# Fitting an antibody to an archaeal MazF protein

The starting design is an antibody Fv, a VH domain paired with a VL domain, and it has no reliably predicted position on its target, an archaeal MazF family transcriptional regulator. Structures and outcomes here are computed rather than measured, so changes in binding reflect how a structure predictor rates each variant's interface.

Target sequence: MKGKIVLIPFPFTDLKTVKKRPALVILEREHDVTVAFISSKIPDHLDKYTVVINKEHLEFKLTGLKVDSTIYLDKLSTVKKDLISGEIGEIGSLLRMQINERLKKIFLL

Starting design: VH: EVKLEESGGGLVQPGGSMKLSCAASGFLDGLKQIDWVRQSPEKGLEWVAEILSKRRNYAIHYAESVKGRFTVSRDDSKSSVYLQMNSLRAEDTGIYYCSGESLKYWGQGTLVTVSA VL: QVVLTQSPGIMSASPGEKVTITCSASSSIYNMYWFQQKPGTSPKLWIYSTSKLMSGVPARFRGSGSGTSYSLTISRMEAEDAATYYCQQSPANTMTFGGGTKLEIK

Modelled complex:
């Protein structure tokens, strides 16, 4: 599942309504995954924590995303796999290289 | 090892038809997006059409210059993509490439010549 | 519709010269992609996401730019760099190439 873009219930803003949001799977264990948050908001300033995927990105159509989006590599959650409601796409090889480079820098102690 | 191989090119008269094939192998998670790109001396590289994966409902998009004349299709059981070209014109002459995974992988190309 | 205009169409450079190839977009875009093609071969993705080199691309290559203005630079021309270079970007539901720049060795 690493590199897949999935739908998870996140965040809960209403106890009666659950909204599904896209997230990038960066780590998979037997019963859970660690995911990075994806938002439709494009930041004014780019940094090493964000990767923008706009509609003109060469690999955009592989992702299953509908609009310009940002992956927040510093906004992680570990969730049980049964919370995954669907798989909508994946990052391609170019995005994977960029994200791996960023993850290496982010987690350097 | 990823490979793409085009076939079906040749000589055809204006107004004629031709079908190109793209055979794919070595894609670990199956065949995904495929793009057709053609090349001529006058125009260089020109995108022609794309067909997306099963997960993307096999969505198809065409360049305006070929819309209504060309049809893309695919057969995932054969790992193959096809380009049916109808009402061919002299300006359709060129080398036709299939390209995979967002233009990362390219076949060797097949020559299409539209001439009286 | 985004139109990509490459400049120059043809150029020559001596070994060791700095080479700059430009690509102008008719409206602002986020990223540029570059392809190298040698005669008798298929195009190769050379530079992705404006400035990232594909594996195996010599470090003498650099991509840069933003907005409507992008460039491919070779810090020191070598004979193997003689090729045609295409810029490329993917507006929604289409892909667009520049007209190409043929780079020759003197």
């Amino acid at each position: 599942m690493k590199g897949k873009i999935v739908l998870i219930p996140f965040p809960f803003t209403d106890l009666k309504t659950v909204k599904k949001r896209p997230a990038l799977v960066i780590l998979e264990r037997e019963h859970d995954v660690t995911v990075a948050f994806i938002s439709s908001k494009i930041p004014d300033h780019l940094d090493k924590y964000t990767v923008v995927i706009n509609k003109e990105h060469l690999e955009f159509k592989l992702t299953g995303l509908k609009v310009d989006s940002t992956i927040y590599l510093d906004k992680l959650s570990t969730v049980k796999k049964d919370l995954i409601s669907g798989e909508i796409g994946e990052i391609g090889s170019l995005l994977r290289m960029q994200i791996n480079e960023r993850l290496k820098k982010i987690f350097l102690l | 090892e990823v490979k793409l191989e085009e076939s079906g090119g040749g000589l055809v008269q204006p107004g004629g038809s031709m079908k190109l094939s793209c055979a794919a192998s070595g894609f670990l998670d199956g065949l995904k997006q495929i793009d057709w790109v053609r090349q001529s001396p006058e125009k260089g590289l020109e995108w022609v059409a794309e067909i997306l994966s099963k997960r993307r409902n096999y969505a198809i998009h065409y360049a305006e210059s070929v819309k209504g004349r060309f049809t893309v299709s695919r057969d995932d059981s054969k790992s193959s993509v096809y380009l049916q070209m109808n009402s061919l014109r002299a300006e359709d002459t060129g080398i036709y490439y299939c390209s995979g995974e967002s233009l990362k992988y390219w076949g060797q190309g097949t020559l299409v010549t539209v001439s009286a | 519709q985004v139109v990509l205009t490459q400049s120059p169409g043809i150029m020559s450079a001596s070994p060791g010269e700095k080479v700059t190839i430009t690509c102008s977009a008719s409206s602002s875009i986020y990223n540029m992609y570059w392809f190298q093609q040698k005669p008798g071969t298929s195009p190769k993705l050379w530079i992705y996401s404006t400035s990232k080199l594909m594996s195996g691309v010599p470090a003498r290559f650099r991509g840069s730019g933003s907005g409507t203005s992008y460039s491919l630079t070779i810090s020191r021309m070598e004979a193997e760099d003689a090729a045609t270079y295409y810029c490329q970007q993917s507006p929604a539901n289409t892909m667009t190439f520049g007209g190409g720049t043929k780079l020759e060795i003197k």

Numbering runs sequentially along each chain. Antibody residues are marked VH or VL, and unmarked residues belong to the target. Each trial is compared with the parent, the best design up to that point.

## 1. What does VL Y30->A / VL P91->G do?

The ranking barely moves, and the parent stays. These mutations remove an aromatic ring from CDR-L1 and a rigid proline from CDR-L3. Neither design docks convincingly, so there are no dependable contacts to compare.

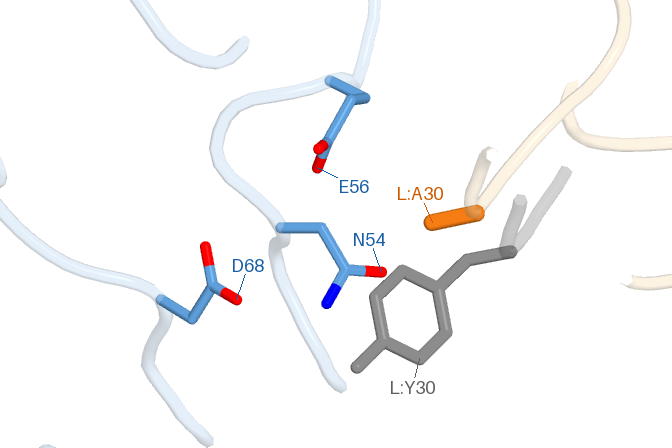
VL Y30->A near target N54, E56 and D68, with the old side chain gray, the new one orange and target residues blue. Each close-up shows one of several predicted models, with close polar atoms joined by dashes; the text goes by what most predictions agree on, which may be fewer bonds.

## 2. How does VL S49->K fare in CDR-L2?

It ranks lower and is dropped. A long, positive side chain replaces a small hydroxyl, but the placement remains too uncertain to explain the loss.

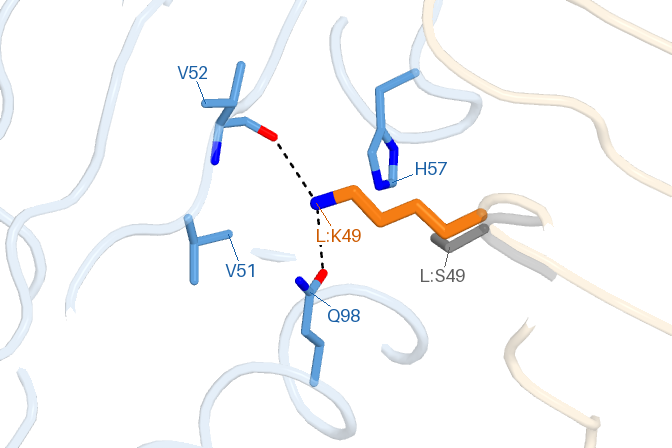
VL S49->K with target V51, V52, H57 and Q98.

## 3. What about VH S102->L in CDR-H3?

This variant ranks below the parent and is set aside. Leucine adds hydrophobic bulk, yet the antibody still finds no definite site, leaving the cause unclear.

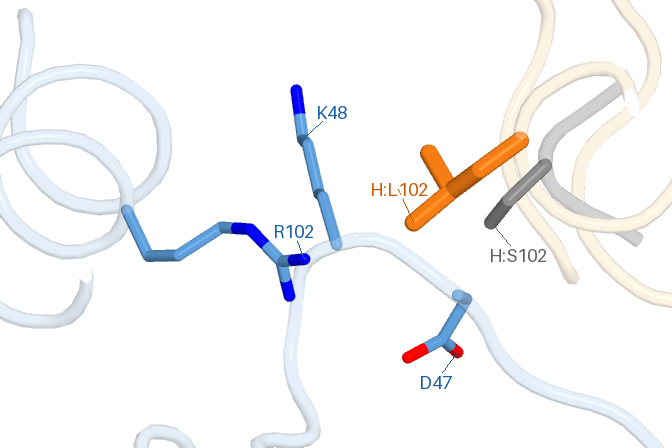
VH S102->L with target D47, K48 and R102, the old binder overlaid on the new pose.

## 4. What happens with VL S90->N in CDR-L3?

The design ranks higher and becomes the parent. It now has a credible pose, in which VL N90 hydrogen-bonds to the backbone of E56 and rests against E56 and L58. Asparagine reaches farther than serine, and its amide probably suits the exposed backbone of this target loop.

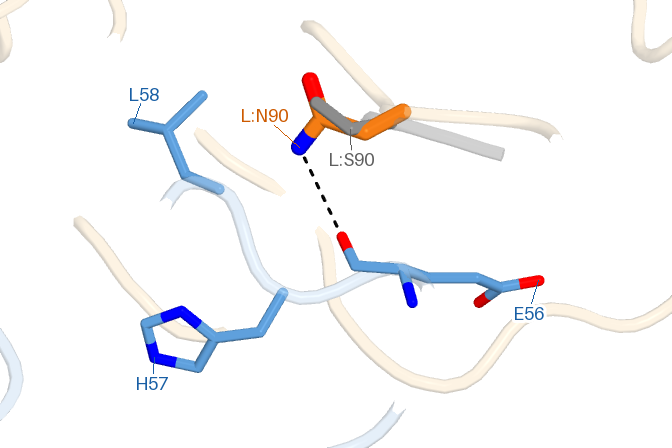
VL S90->N with target E56, H57 and L58.

## 5. How does VH R55->K / VH L103->F compare?

The pair ranks higher, and both mutations carry forward. In CDR-H2, VH K55 keeps the arginine's salt bridge to E87 and stays near the like-charged K4, but gives up the packing and backbone hydrogen bond with E87. In CDR-H3, VH F103 meets L58 as the leucine did, with a broader hydrophobic face.

Nearby, VH R56 gains contact with L62 and the backbone of I88, while VH K104 loses a salt bridge to E59. This trial alone cannot divide the credit.

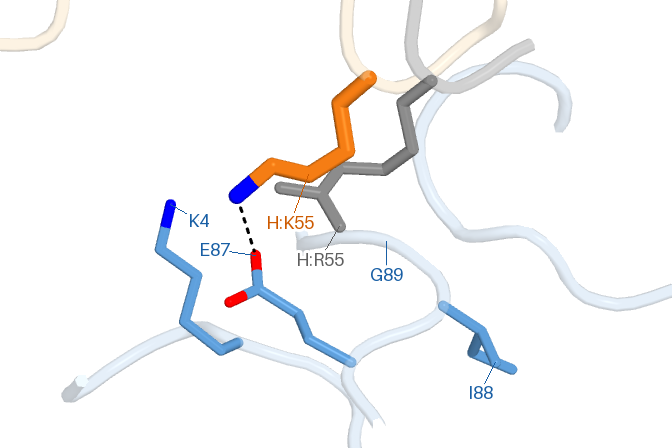
VH R55->K with target K4, E87, I88 and G89.

## 6. What comes of VL P91->R in CDR-L3?

It ranks above the parent and takes its place. The proline had no consistent target contact, whereas the arginine lies against E56, and neighboring VL N90 regains its hydrogen bond to that residue's backbone. A long, positive side chain plausibly suits this acidic spot, although no salt bridge appears.

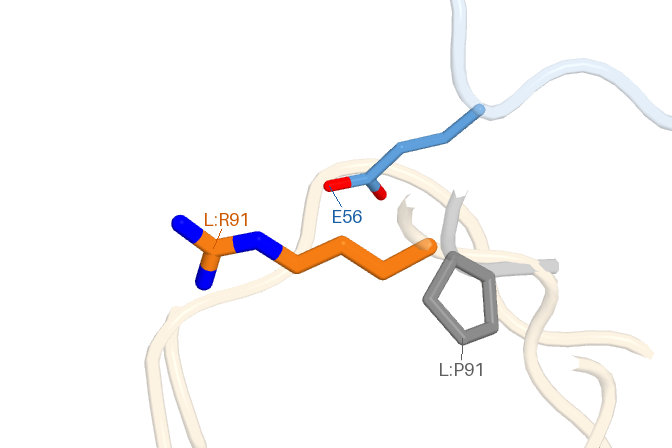
VL P91->R with target E56.

## 7. Where does VH E50->G leave the design?

It ranks lower, so the glutamate stays. This CDR-H2 residue packs against K61 and forms a salt bridge with it, and glycine can do neither. VH R56 also trades L62 and I88 for E87 and G89. Losing the charge partner for K61 is the likeliest cause of the drop.

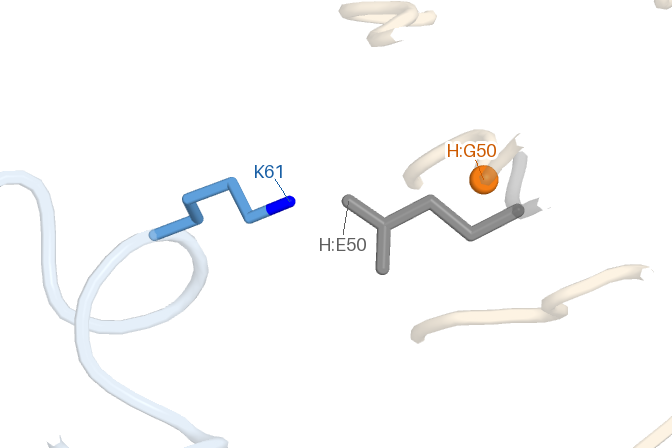
VH E50->G with target K61.

## 8. What does VL K52->Y change in CDR-L2?

The two designs rank about level, and the parent is retained. The lysine touches Q98 but sits near the positive R102. Tyrosine removes that like-charge pairing, keeps the packing and hydrogen-bonds to both residues. The contacts look more favorable, and they do not explain the flat result.

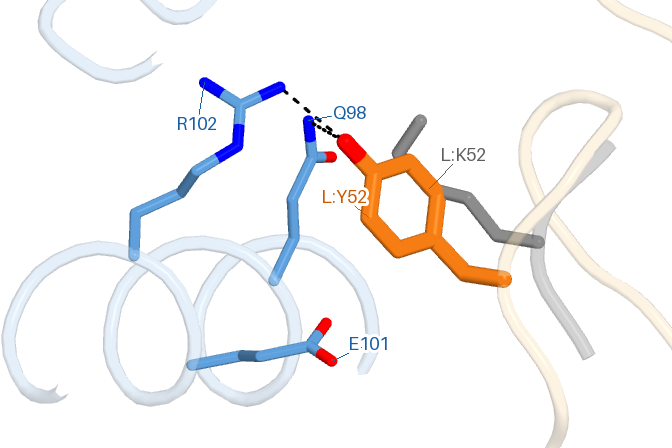
VL K52->Y with target Q98, E101 and R102.

## 9. And VL Y48->F, in the framework?

The ranking is essentially unchanged, so tyrosine remains. Either ring lies against L94 and M97 on a target helix, suggesting that the hydroxyl adds little to this hydrophobic contact.

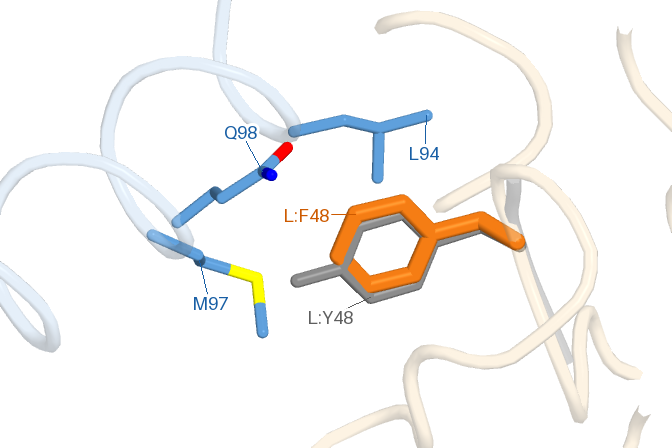
VL Y48->F with target L94, M97 and Q98.

## 10. What follows from VL N31->D / VL N90->D?

The variant ranks far lower and is discarded. In the parent, VL N31 in CDR-L1 hydrogen-bonds to N54, while VL N90 in CDR-L3 bonds to the backbone of E56 and H57 and touches L58. With aspartates, the pose itself becomes unreliable.

Aspartate lacks the amide's hydrogen-bond donor and brings negative charge toward a loop already carrying E56 and E59. Both effects could hurt, though the damage cannot be assigned to either position alone.

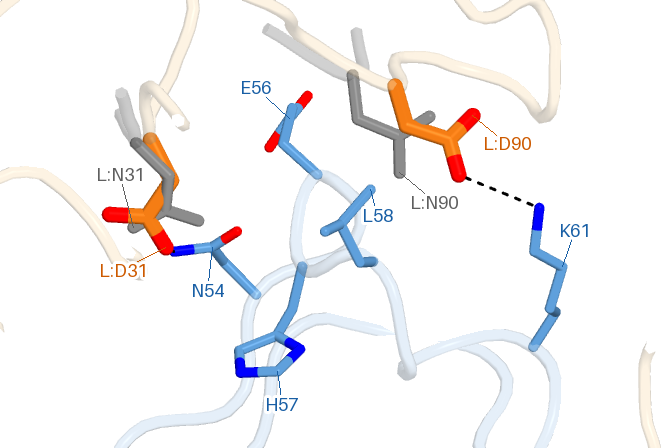
VL N31->D / VL N90->D with target N54, E56, H57, L58 and K61.

## 11. How does VH Q33->L play out in CDR-H1?

Leucine ranks higher and joins the parent. The glutamine only grazed L58, K61 and L62, while its replacement settles against K61. Lysine has a long hydrocarbon stem beneath its charge, which probably makes a good surface for a nonpolar neighbor.

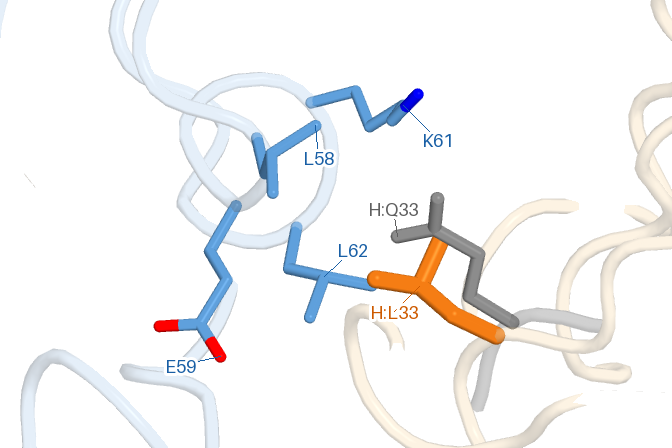
VH Q33->L with target L58, E59, K61 and L62.

## 12. What is the effect of VH F103->L?

The ranking falls sharply, and phenylalanine stays. Restoring the original leucine in this parent loses the steady contact with L58, and a new hydrogen bond from VH K104 to S93 does not compensate. The ring seems to supply reach and surface that leucine lacks, which suggests it also contributed in trial 5.

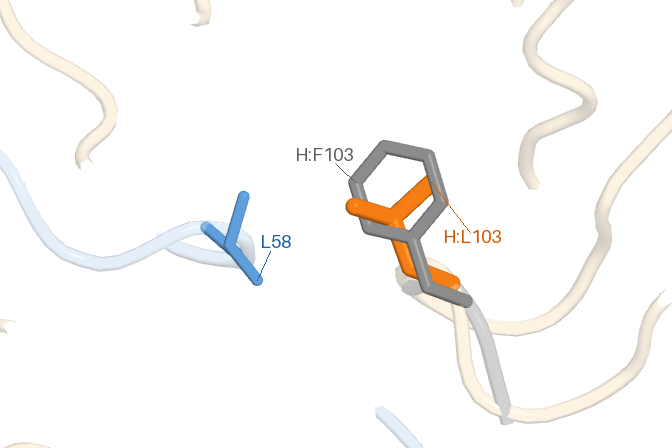
VH F103->L with target L58.

## 13. What does VH K104->L / VL K52->N bring?

Together they rank higher, making a new parent. At VH 104 in CDR-H3, the lysine only skimmed S93 and M97, whereas leucine packs against S93 and L94. In CDR-L2, VL N52 removes the positive charge beside R102 but makes only glancing contact with it and Q98.

VH L52 also picks up L62, while VL M95 loses L58. Better hydrophobic packing on the helix is a plausible explanation, but neither mutation is tested alone.

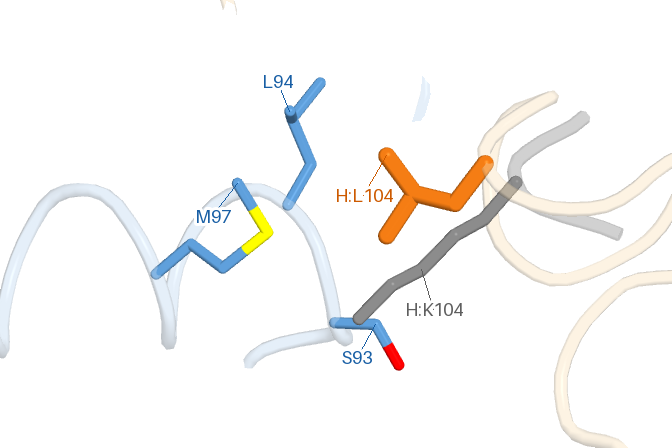
VH K104->L with target S93, L94 and M97.

## 14. How does CDR-H3 take VH F103->W / VH L104->G?

This combination ranks below the parent and is not kept. Tryptophan still reaches L58, but glycine leaves nothing to pack on S93 and L94. VH K32, VH L33 and VH L52 all lose L62, even as salt bridges form to E87 and E90. Lost packing probably outweighs the added charge pairs, though the larger ring and the glycine could each be responsible.

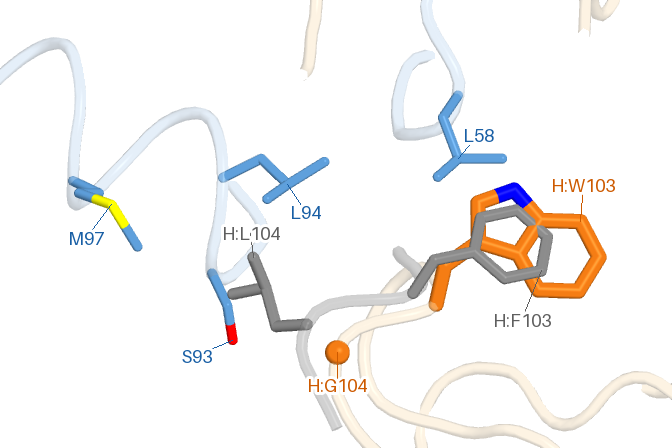
VH F103->W / VH L104->G with target L58, S93, L94 and M97.

## 15. What happens with VH S102->A in CDR-H3?

It ranks alongside the parent, which is left as it is. Alanine keeps the serine's packing on L58, E59 and L94 but loses its hydrogen bond to E59. A compact fit appears to matter more than the hydroxyl.

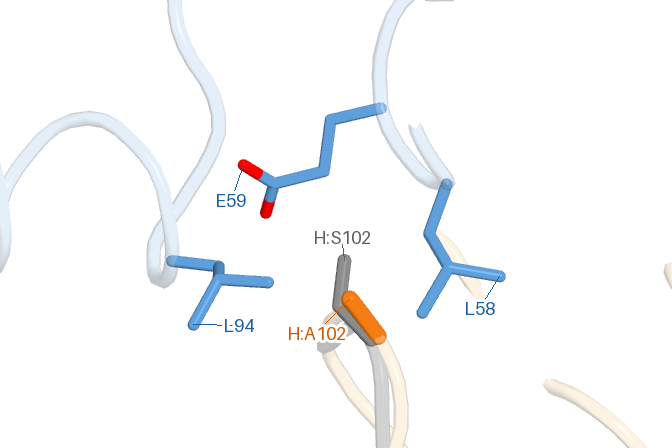
VH S102->A with target L58, E59 and L94.

## 16. How does VL R91->K compare in CDR-L3?

There is little difference in rank, and arginine is retained. Both long, positive side chains rest on E56, so arginine's particular head group seems dispensable.

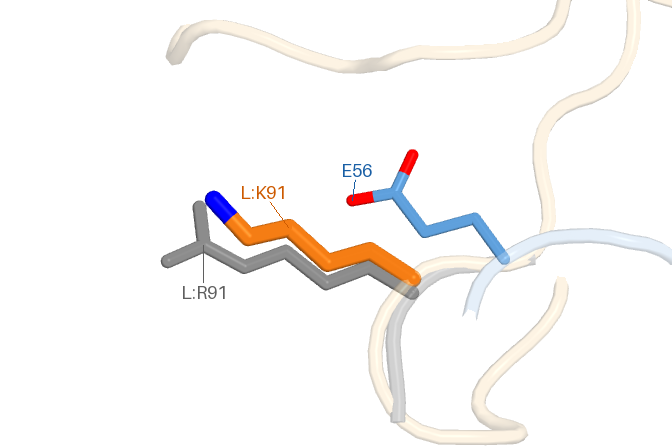
VL R91->K with target E56.

## What does this target want from a binder?

The best design overall comes from trial 13. It ranks far higher than the start and has a confidently predicted interface. It carries VH Q33->L / VH R55->K / VH L103->F / VH K104->L and VL K52->N / VL S90->N / VL P91->R.

Final design: VH: EVKLEESGGGLVQPGGSMKLSCAASGFLDGLKLIDWVRQSPEKGLEWVAEILSKKRNYAIHYAESVKGRFTVSRDDSKSSVYLQMNSLRAEDTGIYYCSGESFLYWGQGTLVTVSA VL: QVVLTQSPGIMSASPGEKVTITCSASSSIYNMYWFQQKPGTSPKLWIYSTSNLMSGVPARFRGSGSGTSYSLTISRMEAEDAATYYCQQNRANTMTFGGGTKLEIK

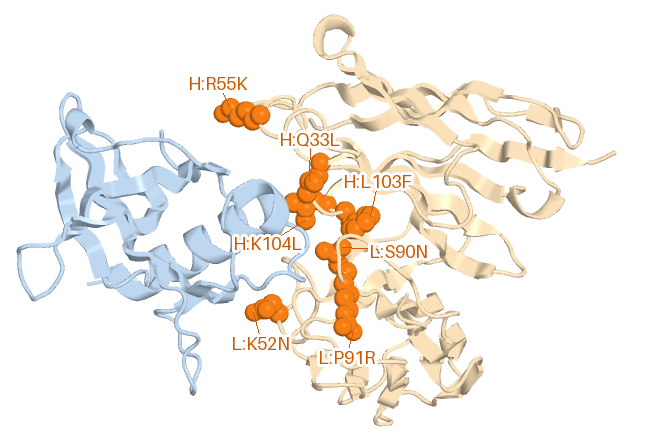
The final complex, with the target pale blue, the binder pale orange and side chains that differ from the start shown as orange spheres.

The predictions favor nonpolar cover for L58, L62 and L94. That means phenylalanine at VH 103 against L58, leucine at VH 33 against K61 and L62, and probably leucine at VH 104 against S93 and L94. VL 48 accepts tyrosine or phenylalanine, and VH 102 accepts serine or alanine.

Around that core, they favor matched polar partners: glutamate at VH 50 for K61, neutral amides at VL 31 and VL 90 for N54 and the E56 backbone, and arginine or lysine at VL 91 beside E56.

The changes to avoid, going by these models, are placing aspartates together at VL 31 and VL 90, stripping the side chain from VH 50, shrinking VH 103 to leucine, and pairing tryptophan there with glycine at VH 104. Extra hydrogen bonds or salt bridges at the edge of the site do not by themselves ensure stronger predicted binding.